# Minibinder variants against methylated-DNA-[protein]-cysteine S-methyltransferase

The target is methylated-DNA-[protein]-cysteine S-methyltransferase.

Target sequence: MEDAGIYARQSDVLGRPVQIGIASGQVIDVSFPERIPDDSGSDHEVLDRVFDYLGGAEDDFADLEVAITVPTDQRDVLKAVCQIPYGETGTTRQVAHMANLDPDDEDDAQTVRSALRANPVPIFVPDHRVEDAPGATPSDVAATLRNVEQS

Starting binder: PEVRLGERRPNLQVLQFKVGEYIVDAVIRESPGYPPVYAIIIEQGKKLHSKIFEGNPEEIARFVERVARGELSDEEVRRKIEEILQ

Co-folded model of the target and the binder:
């Protein structure tokens, strides 16, 4: 129980804190606030892995327990985003195909874009690896994450 | 049941409660244009279970609210948890 809550740590690489929310051993939320929240912890093993990754360690976080707490259509898209490997990028068309959606159908294309923007756990669901649409990762953070993965 | 309010932000709320062997996190997420999503994450010993409720979550929303208000006995909470685990 002690690991439930908000954990945050300043990142010199990103120029802002990384904040994670933990519930019952699962990551449920990631954000990049302007300041570290007053009620946050500073130490968590998941944050240690994130900061190693920000320092250049290759990590897809594939073994982490992550809860993607969004509607099913968006969750299917975000699970497809997880198939894009570290150091690579994909397009919204490729994500649509992987999620069994038709990228030429306007409603399906909108579902892909909406899912990317609704991503509750950036980094762990790597929306920064989708090259042709914005996600929940702020644009400056996304660019930095892509640069880190190319180093 | 032992109840602890967790993180509370404009579109994210976490309520944790314990009853018997179960440790439960109720995660409520709101997104523009969508009804709230409730994720019920249950730890039973070393086993972890989760179920996500979307669309029409009225029954689960009421359950979570009653737990938060202390309106349910341990037996009522345990019964609902076991129903969710089916």

Nothing here is measured in a lab: both the structures and the effects of mutations are computational predictions.

## 1. Glu7Val, Gln16Phe, Leu48Phe and Ile52Thr

Together, the binder mutations Glu7Val, Gln16Phe, Leu48Phe and Ile52Thr are predicted to weaken binding, so the starting design remains the incumbent, the best so far. In it, binder Glu7 lies against target Ile6, binder Leu48 against target Gln26 and Glu65, and binder Ile52 against target Arg75. The variant cannot be placed reliably on the target, and no single mutation can be blamed.

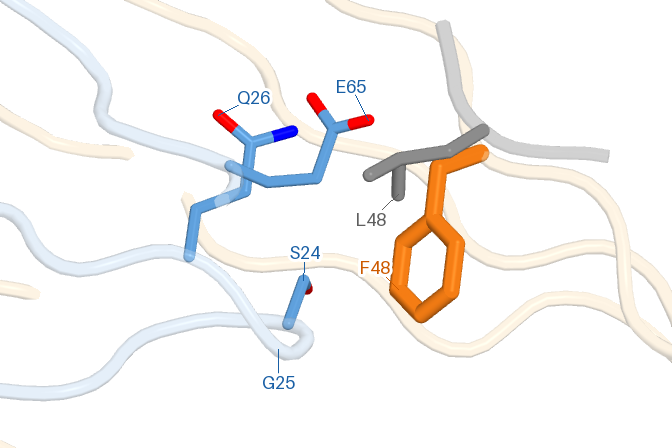
Binder Leu48Phe near target Ser24, Gln26 and Glu65, with the old side chain gray, the new one orange and target residues blue. In every panel, a dashed line is a polar contact in that particular model; the text goes by what most predictions agree on, which may be fewer bonds.

## 2. Lys18Thr and Leu48Ile

The pair Lys18Thr and Leu48Ile is predicted to be neutral and is not kept. Binder position 18 loses its contact with target Met1, while binder position 48 still meets target Gln26 and trades Glu65 for Gly25. The lost contacts therefore seem to contribute little.

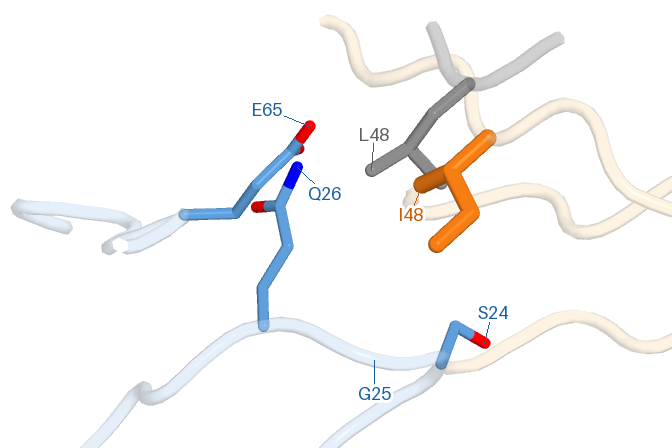
Binder Leu48Ile beside target Ser24, Gly25, Gln26 and Glu65.

## 3. Glu54Leu

With Glu54Leu, computed binding goes down. In the incumbent, this binder loop glutamate rests on target Pro71 and Thr72 and hydrogen-bonds to the threonine's backbone and side chain. Leucine cannot make those bonds, a likely cause of the loss, although the variant's own placement is uncertain.

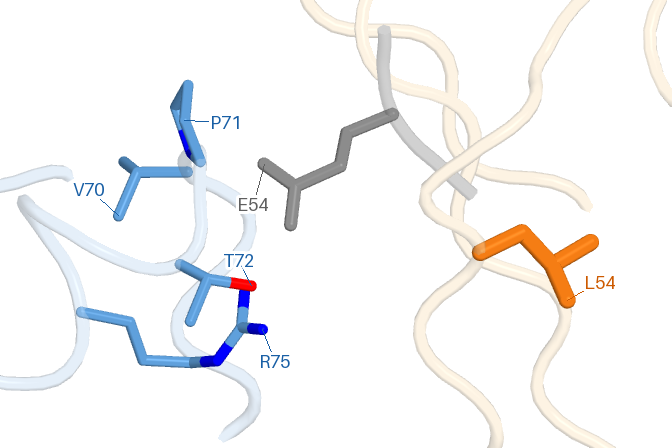
Binder Glu54Leu, overlaid on the earlier design's pose, with target Pro71, Thr72 and Arg75.

## 4. Ile41Gln and Leu48Val

The variant carrying Ile41Gln and Leu48Val is a poorer predicted binder. The original residues, on binder strands 4 and 5, both touch target Gln26, and the isoleucine also meets target Ser24. A polar amide and a shorter side chain may cover this patch less well, but there is no dependable model of the complex to confirm it.

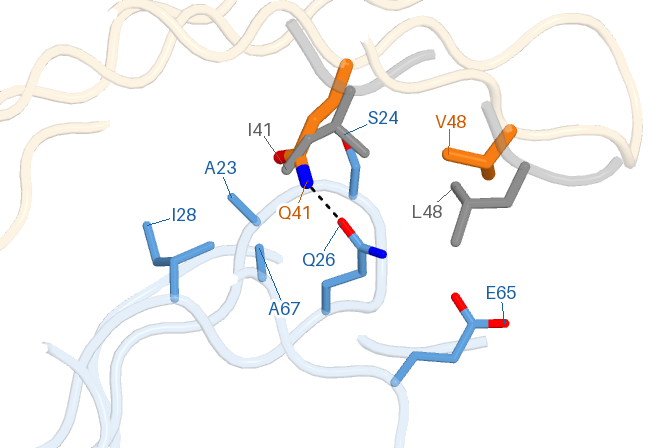
Binder Ile41Gln and Leu48Val with target Ser24, Gln26, Glu65 and Ala67.

## 5. Ile41Phe

Ile41Phe is expected to enhance affinity, and this variant becomes the incumbent. The binder's new ring keeps the contact with target Ser24 and meets target Ala67 in place of Gln26. A larger nonpolar side chain plausibly spans the space between these two target loops better.

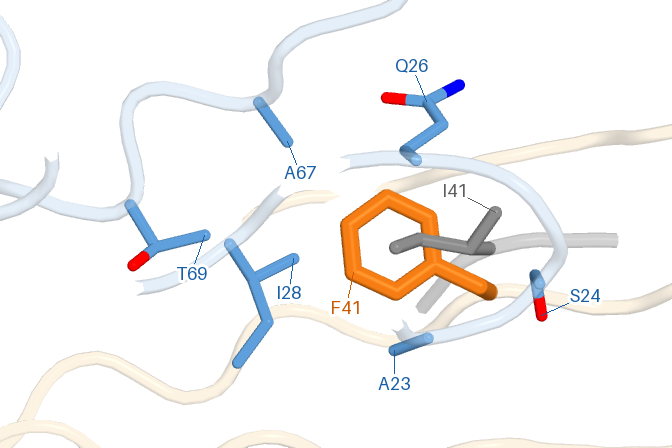
Binder Ile41Phe among target Ser24, Gln26, Ile28 and Ala67.

## 6. Asp25Glu

Asp25Glu is predicted to be deleterious. On binder strand 3, either acid touches target Ala23 and hydrogen-bonds to the backbone and side chain of target Ser24, so the local contacts do not explain the result. Binder Ala39 does lose touch with target Thr69, suggesting that the longer side chain may nudge the sheet.

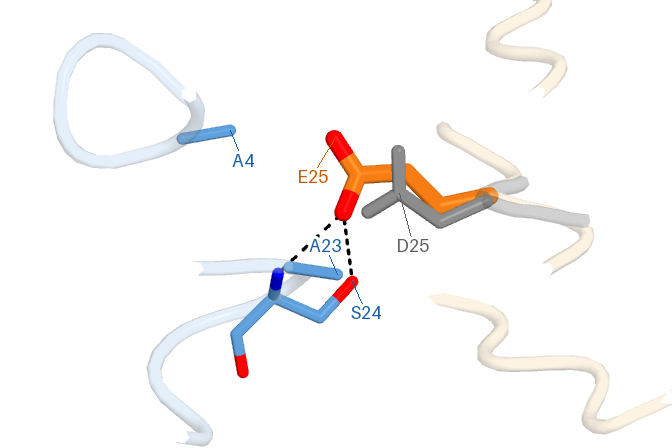
Binder Asp25Glu next to target Ala4, Ala23 and Ser24.

## 7. Glu7Leu, Leu12Lys, Arg29Ile and Glu54Val

Combining Glu7Leu, Leu12Lys, Arg29Ile and Glu54Val sends computed binding sharply down. In the incumbent, binder Arg29 forms a salt bridge with target Asp29 and hydrogen bonds with target Ile28 and Thr69, while binder Leu12 covers target Ile28 and Asp29. Binder Glu54 bonds to target Thr72 and Arg75. The variant has no well-defined binding mode. Losing both polar anchors could account for that, though the mutations' effects cannot be separated.

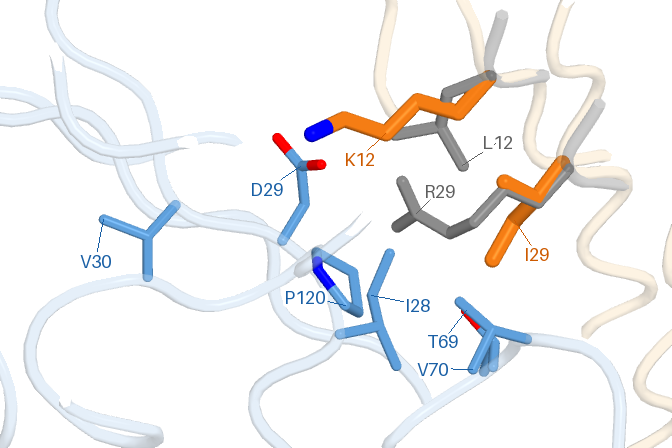
Binder Arg29Ile and Leu12Lys, overlaid on the earlier design's pose, with target Ile28, Asp29, Thr69 and Pro120.

## 8. Leu12Ile and Glu54Pro

Leu12Ile with Glu54Pro is expected to reduce affinity greatly. Proline removes the binder carboxylate that engages target Thr72 and Arg75, and it restricts the loop's backbone. Isoleucine changes the shape presented to target Ile28 and Asp29. Either could contribute, and how this variant sits on the target is unresolved.

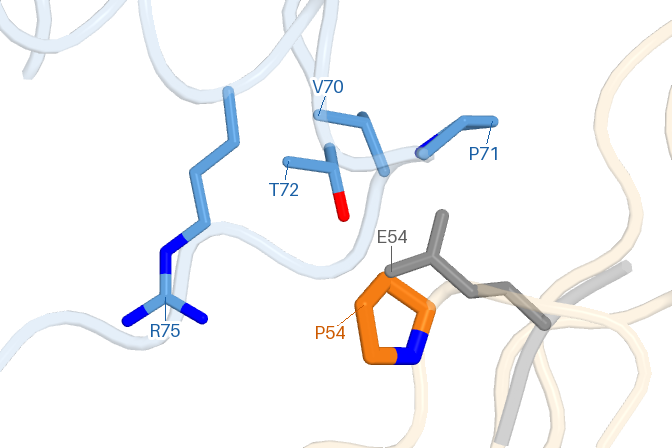
Binder Glu54Pro with target Val70, Pro71, Thr72 and Arg75.

## 9. Arg9Tyr, Gln16Phe, Val27Met and Leu48Thr

Arg9Tyr, Gln16Phe, Val27Met and Leu48Thr together give a poorer predicted binder. Binder Tyr9 spreads over target Ile6, Gly21, Ile28 and Asp29 but gives up the arginine's salt bridge to that aspartate. Binder Phe16 reaches target Met1, binder Met27 stays on target Ile28, and binder Thr48 has no lasting contact. The added packing apparently fails to offset what is lost.

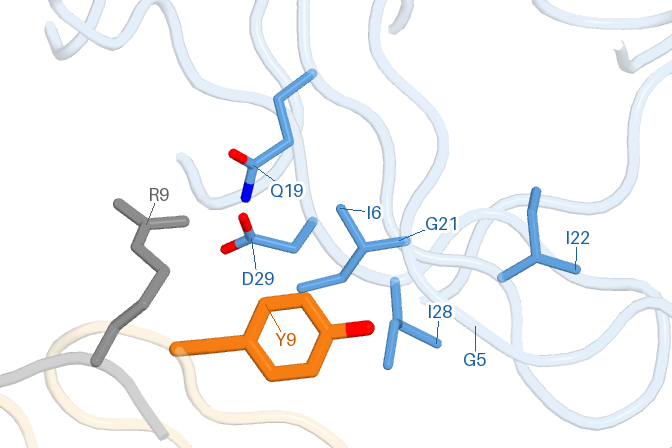
Binder Arg9Tyr with target Ile6, Gly21, Ile28 and Asp29.

## 10. Ile52Asp

Ile52Asp is predicted to weaken binding severely. Binder Ile52 only grazes target Ile68 and Arg75, and the variant has no trustworthy placement, so contacts do not explain the size of the effect. Aspartate is a poor strand former and is costly to shield from water, so it may unsettle binder strand 5.

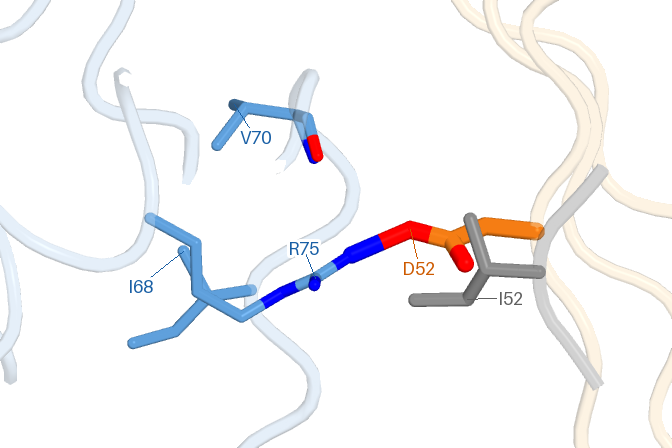
Binder Ile52Asp near target Ile68, Val70 and Arg75.

## 11. Tyr34Leu

Tyr34Leu makes a much poorer predicted binder. The binder's loop tyrosine lies against target Pro71, Asp73 and Gln74 and hydrogen-bonds to the aspartate. With leucine, the arrangement of the complex is uncertain. Aromatic rings stack well on proline, so the missing ring is a plausible cause.

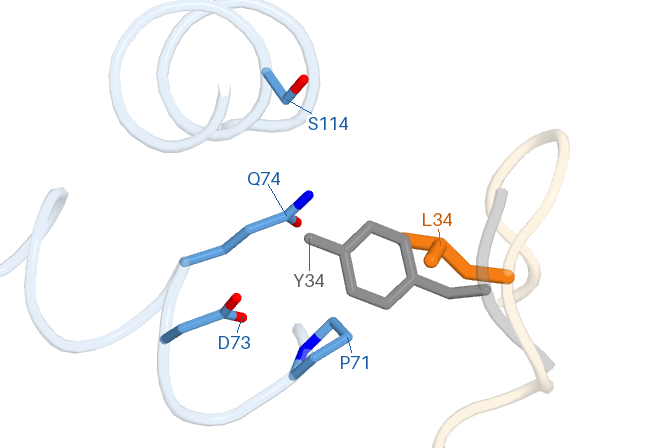
Binder Tyr34Leu beside target Pro71, Asp73 and Gln74.

## 12. Ala39Glu

With Ala39Glu, computed binding goes up substantially, and the mutation joins Ile41Phe in the incumbent. The alanine on binder strand 4 simply touches target Thr69, whereas glutamate also hydrogen-bonds to it. Binder Val37 gains contact with the same threonine, and binder Arg29 gives up its hydrogen bonds there. The carboxylate may be the better partner for this hydroxyl.

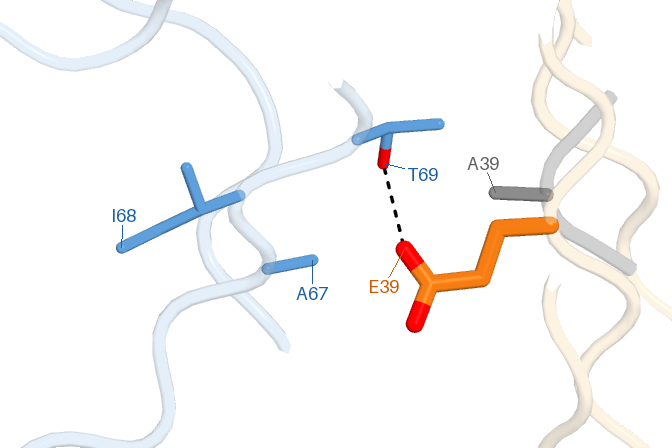
Binder Ala39Glu with target Ala67, Ile68 and Thr69.

## 13. Glu7Met and Ser31Val

Glu7Met plus Ser31Val is predicted to be beneficial, and both are carried forward. On binder strand 1, methionine removes a negative charge near target Asp29 and extends the packing from target Ile6 to Gly5, Gly21 and Ile28. Binder Val31 settles against target Pro71, whereas the serine only brushes target Gln74 and Ala118. Both add nonpolar contact, and either may drive the gain.

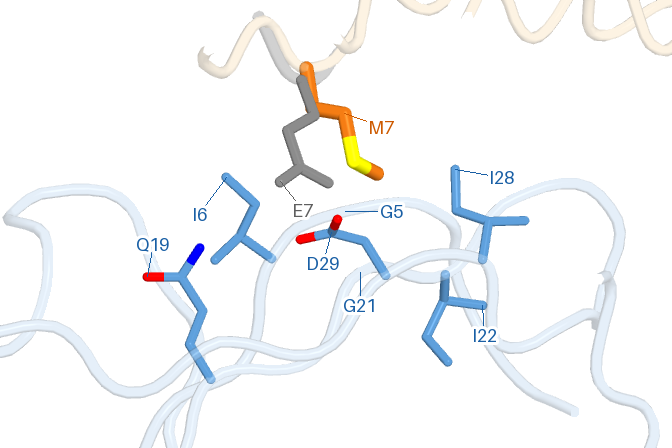
Binder Glu7Met among target Gly5, Ile6, Gly21, Ile28 and Asp29.

## 14. Phe41Tyr

Phe41Tyr is expected to reduce affinity, so the binder keeps phenylalanine. Both rings touch target Ser24 and Gln26, but tyrosine loses target Ala67. Its hydroxyl finds no hydrogen-bond partner on the target and may push the ring into a less favorable position.

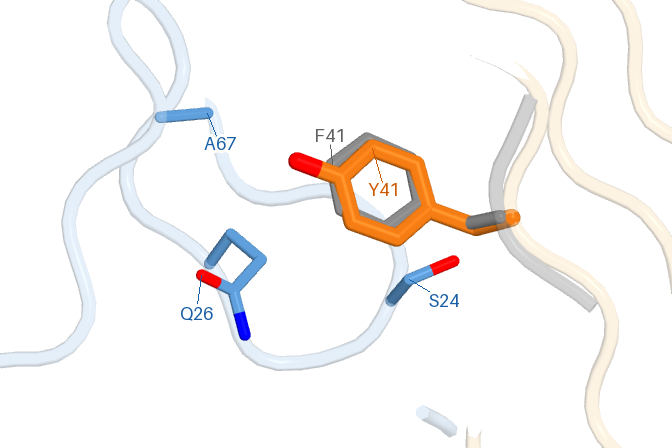
Binder Phe41Tyr with target Ser24, Gln26 and Ala67.

## 15. Val37Gln

Val37Gln is predicted to be strongly deleterious. On binder strand 4, both residues contact target Thr69, Val70 and Pro71, so the cost may come from pressing a polar amide onto a largely nonpolar patch. Farther away, binder Arg9 switches its salt bridge from target Asp29 to Asp39, with unclear consequences.

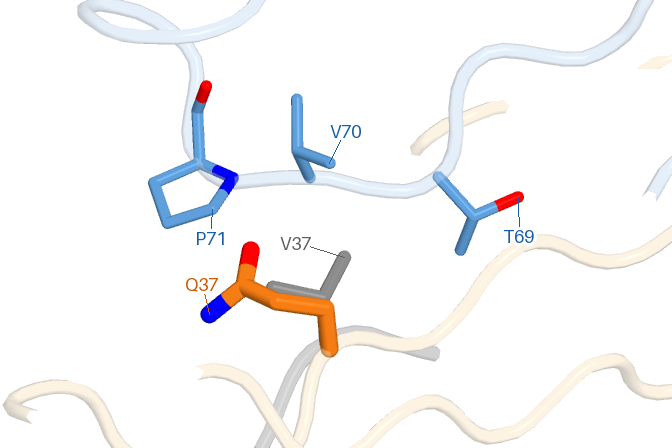
Binder Val37Gln against target Thr69, Val70 and Pro71.

## 16. Arg29Asn and Glu39Arg

When Arg29Asn accompanies Glu39Arg, computed binding goes down. Binder Asn29 hydrogen-bonds to the backbone of target Thr69 but lacks the arginine's salt bridge to target Asp29 and its bond to the target Ile28 backbone. Binder Arg39 bonds to target Ile68 and Thr69, yet brings positive charge close to target Arg75. Poorer charge matching probably outweighs the new contacts.

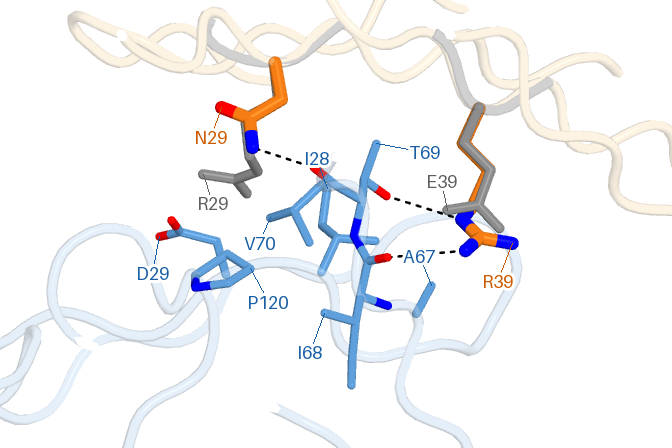
Binder Glu39Arg and Arg29Asn with target Ile28, Asp29, Ile68 and Thr69.

## 17. Gly6Ile, Met7Ile, Leu12Phe and Tyr34Phe

Gly6Ile, Met7Ile, Leu12Phe and Tyr34Phe are jointly predicted to strengthen binding, and all enter the incumbent. Binder Ile6 adds a contact with target Ala4, binder Ile7 covers only target Gly5 and Ile6, and binder Phe12 takes over the leucine's place on target Ile28 and Asp29. Binder Phe34 stays on target Pro71 without the bond to target Asp73, suggesting that the ring matters more than the hydroxyl. Binder Arg9 again moves to target Asp39, so that switch need not be harmful. No single mutation can be credited.

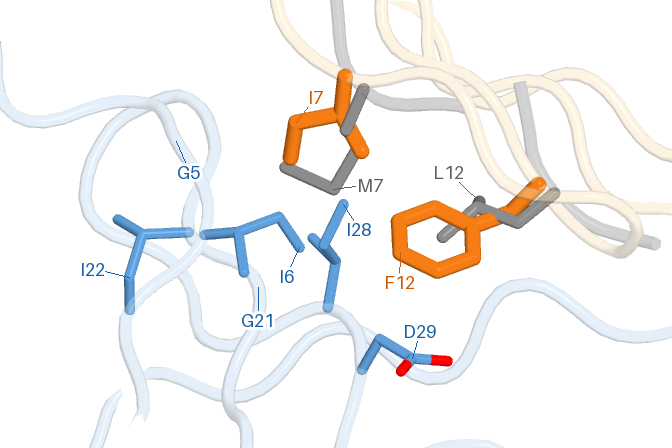
Binder Met7Ile and Leu12Phe with target Gly5, Ile6, Ile28 and Asp29.

## The resulting design

Variant 17 is the best overall and a far better predicted binder than the start, with a confidently modelled interface. It differs from the start by Gly6Ile, Glu7Ile, Leu12Phe, Ser31Val, Tyr34Phe, Ala39Glu and Ile41Phe.

Final binder: PEVRLIIRRPNFQVLQFKVGEYIVDAVIREVPGFPPVYEIFIEQGKKLHSKIFEGNPEEIARFVERVARGELSDEEVRRKIEEILQ

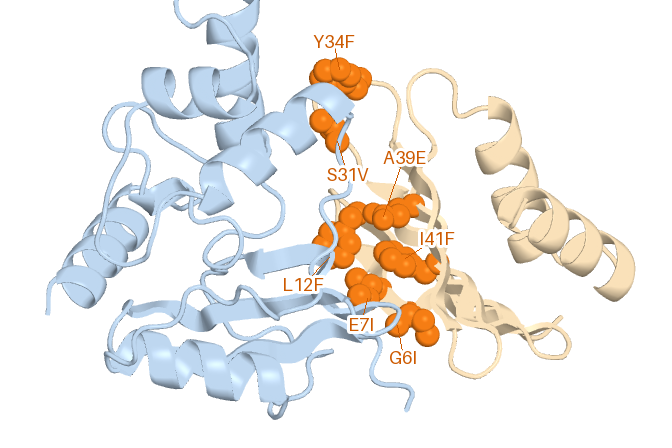
The whole final complex, with the target pale blue, the binder pale orange and side chains that differ from the start as orange spheres.

## What this target wants from a binder

The predictions favor a binder sheet that combines nonpolar packing with precisely placed polar groups. Single mutations support three binder acids, each paired with a target hydroxyl: Asp25 with target Ser24, Glu39 with target Thr69, and Glu54 with target Thr72. Binder Arg9 and Arg29 complement the target's aspartates, although the evidence for them comes only from combined mutations.

Along target Thr69 to Pro71, the models prefer valine at binder position 37 and an aromatic ring at 34. They also favor phenylalanine at binder position 41, beside target Ser24, and isoleucine over aspartate at binder position 52. Hydrophobic residues at binder positions 6, 7, 12 and 31 are favored in combination, while 18 and 48 appear more tolerant.

The predictions argue against stripping out the polar anchors, lengthening binder Asp25, or adding polar groups at binder positions 37, 41 and 52. More tentatively, they disfavor placing like charges near target Asp29 or Arg75.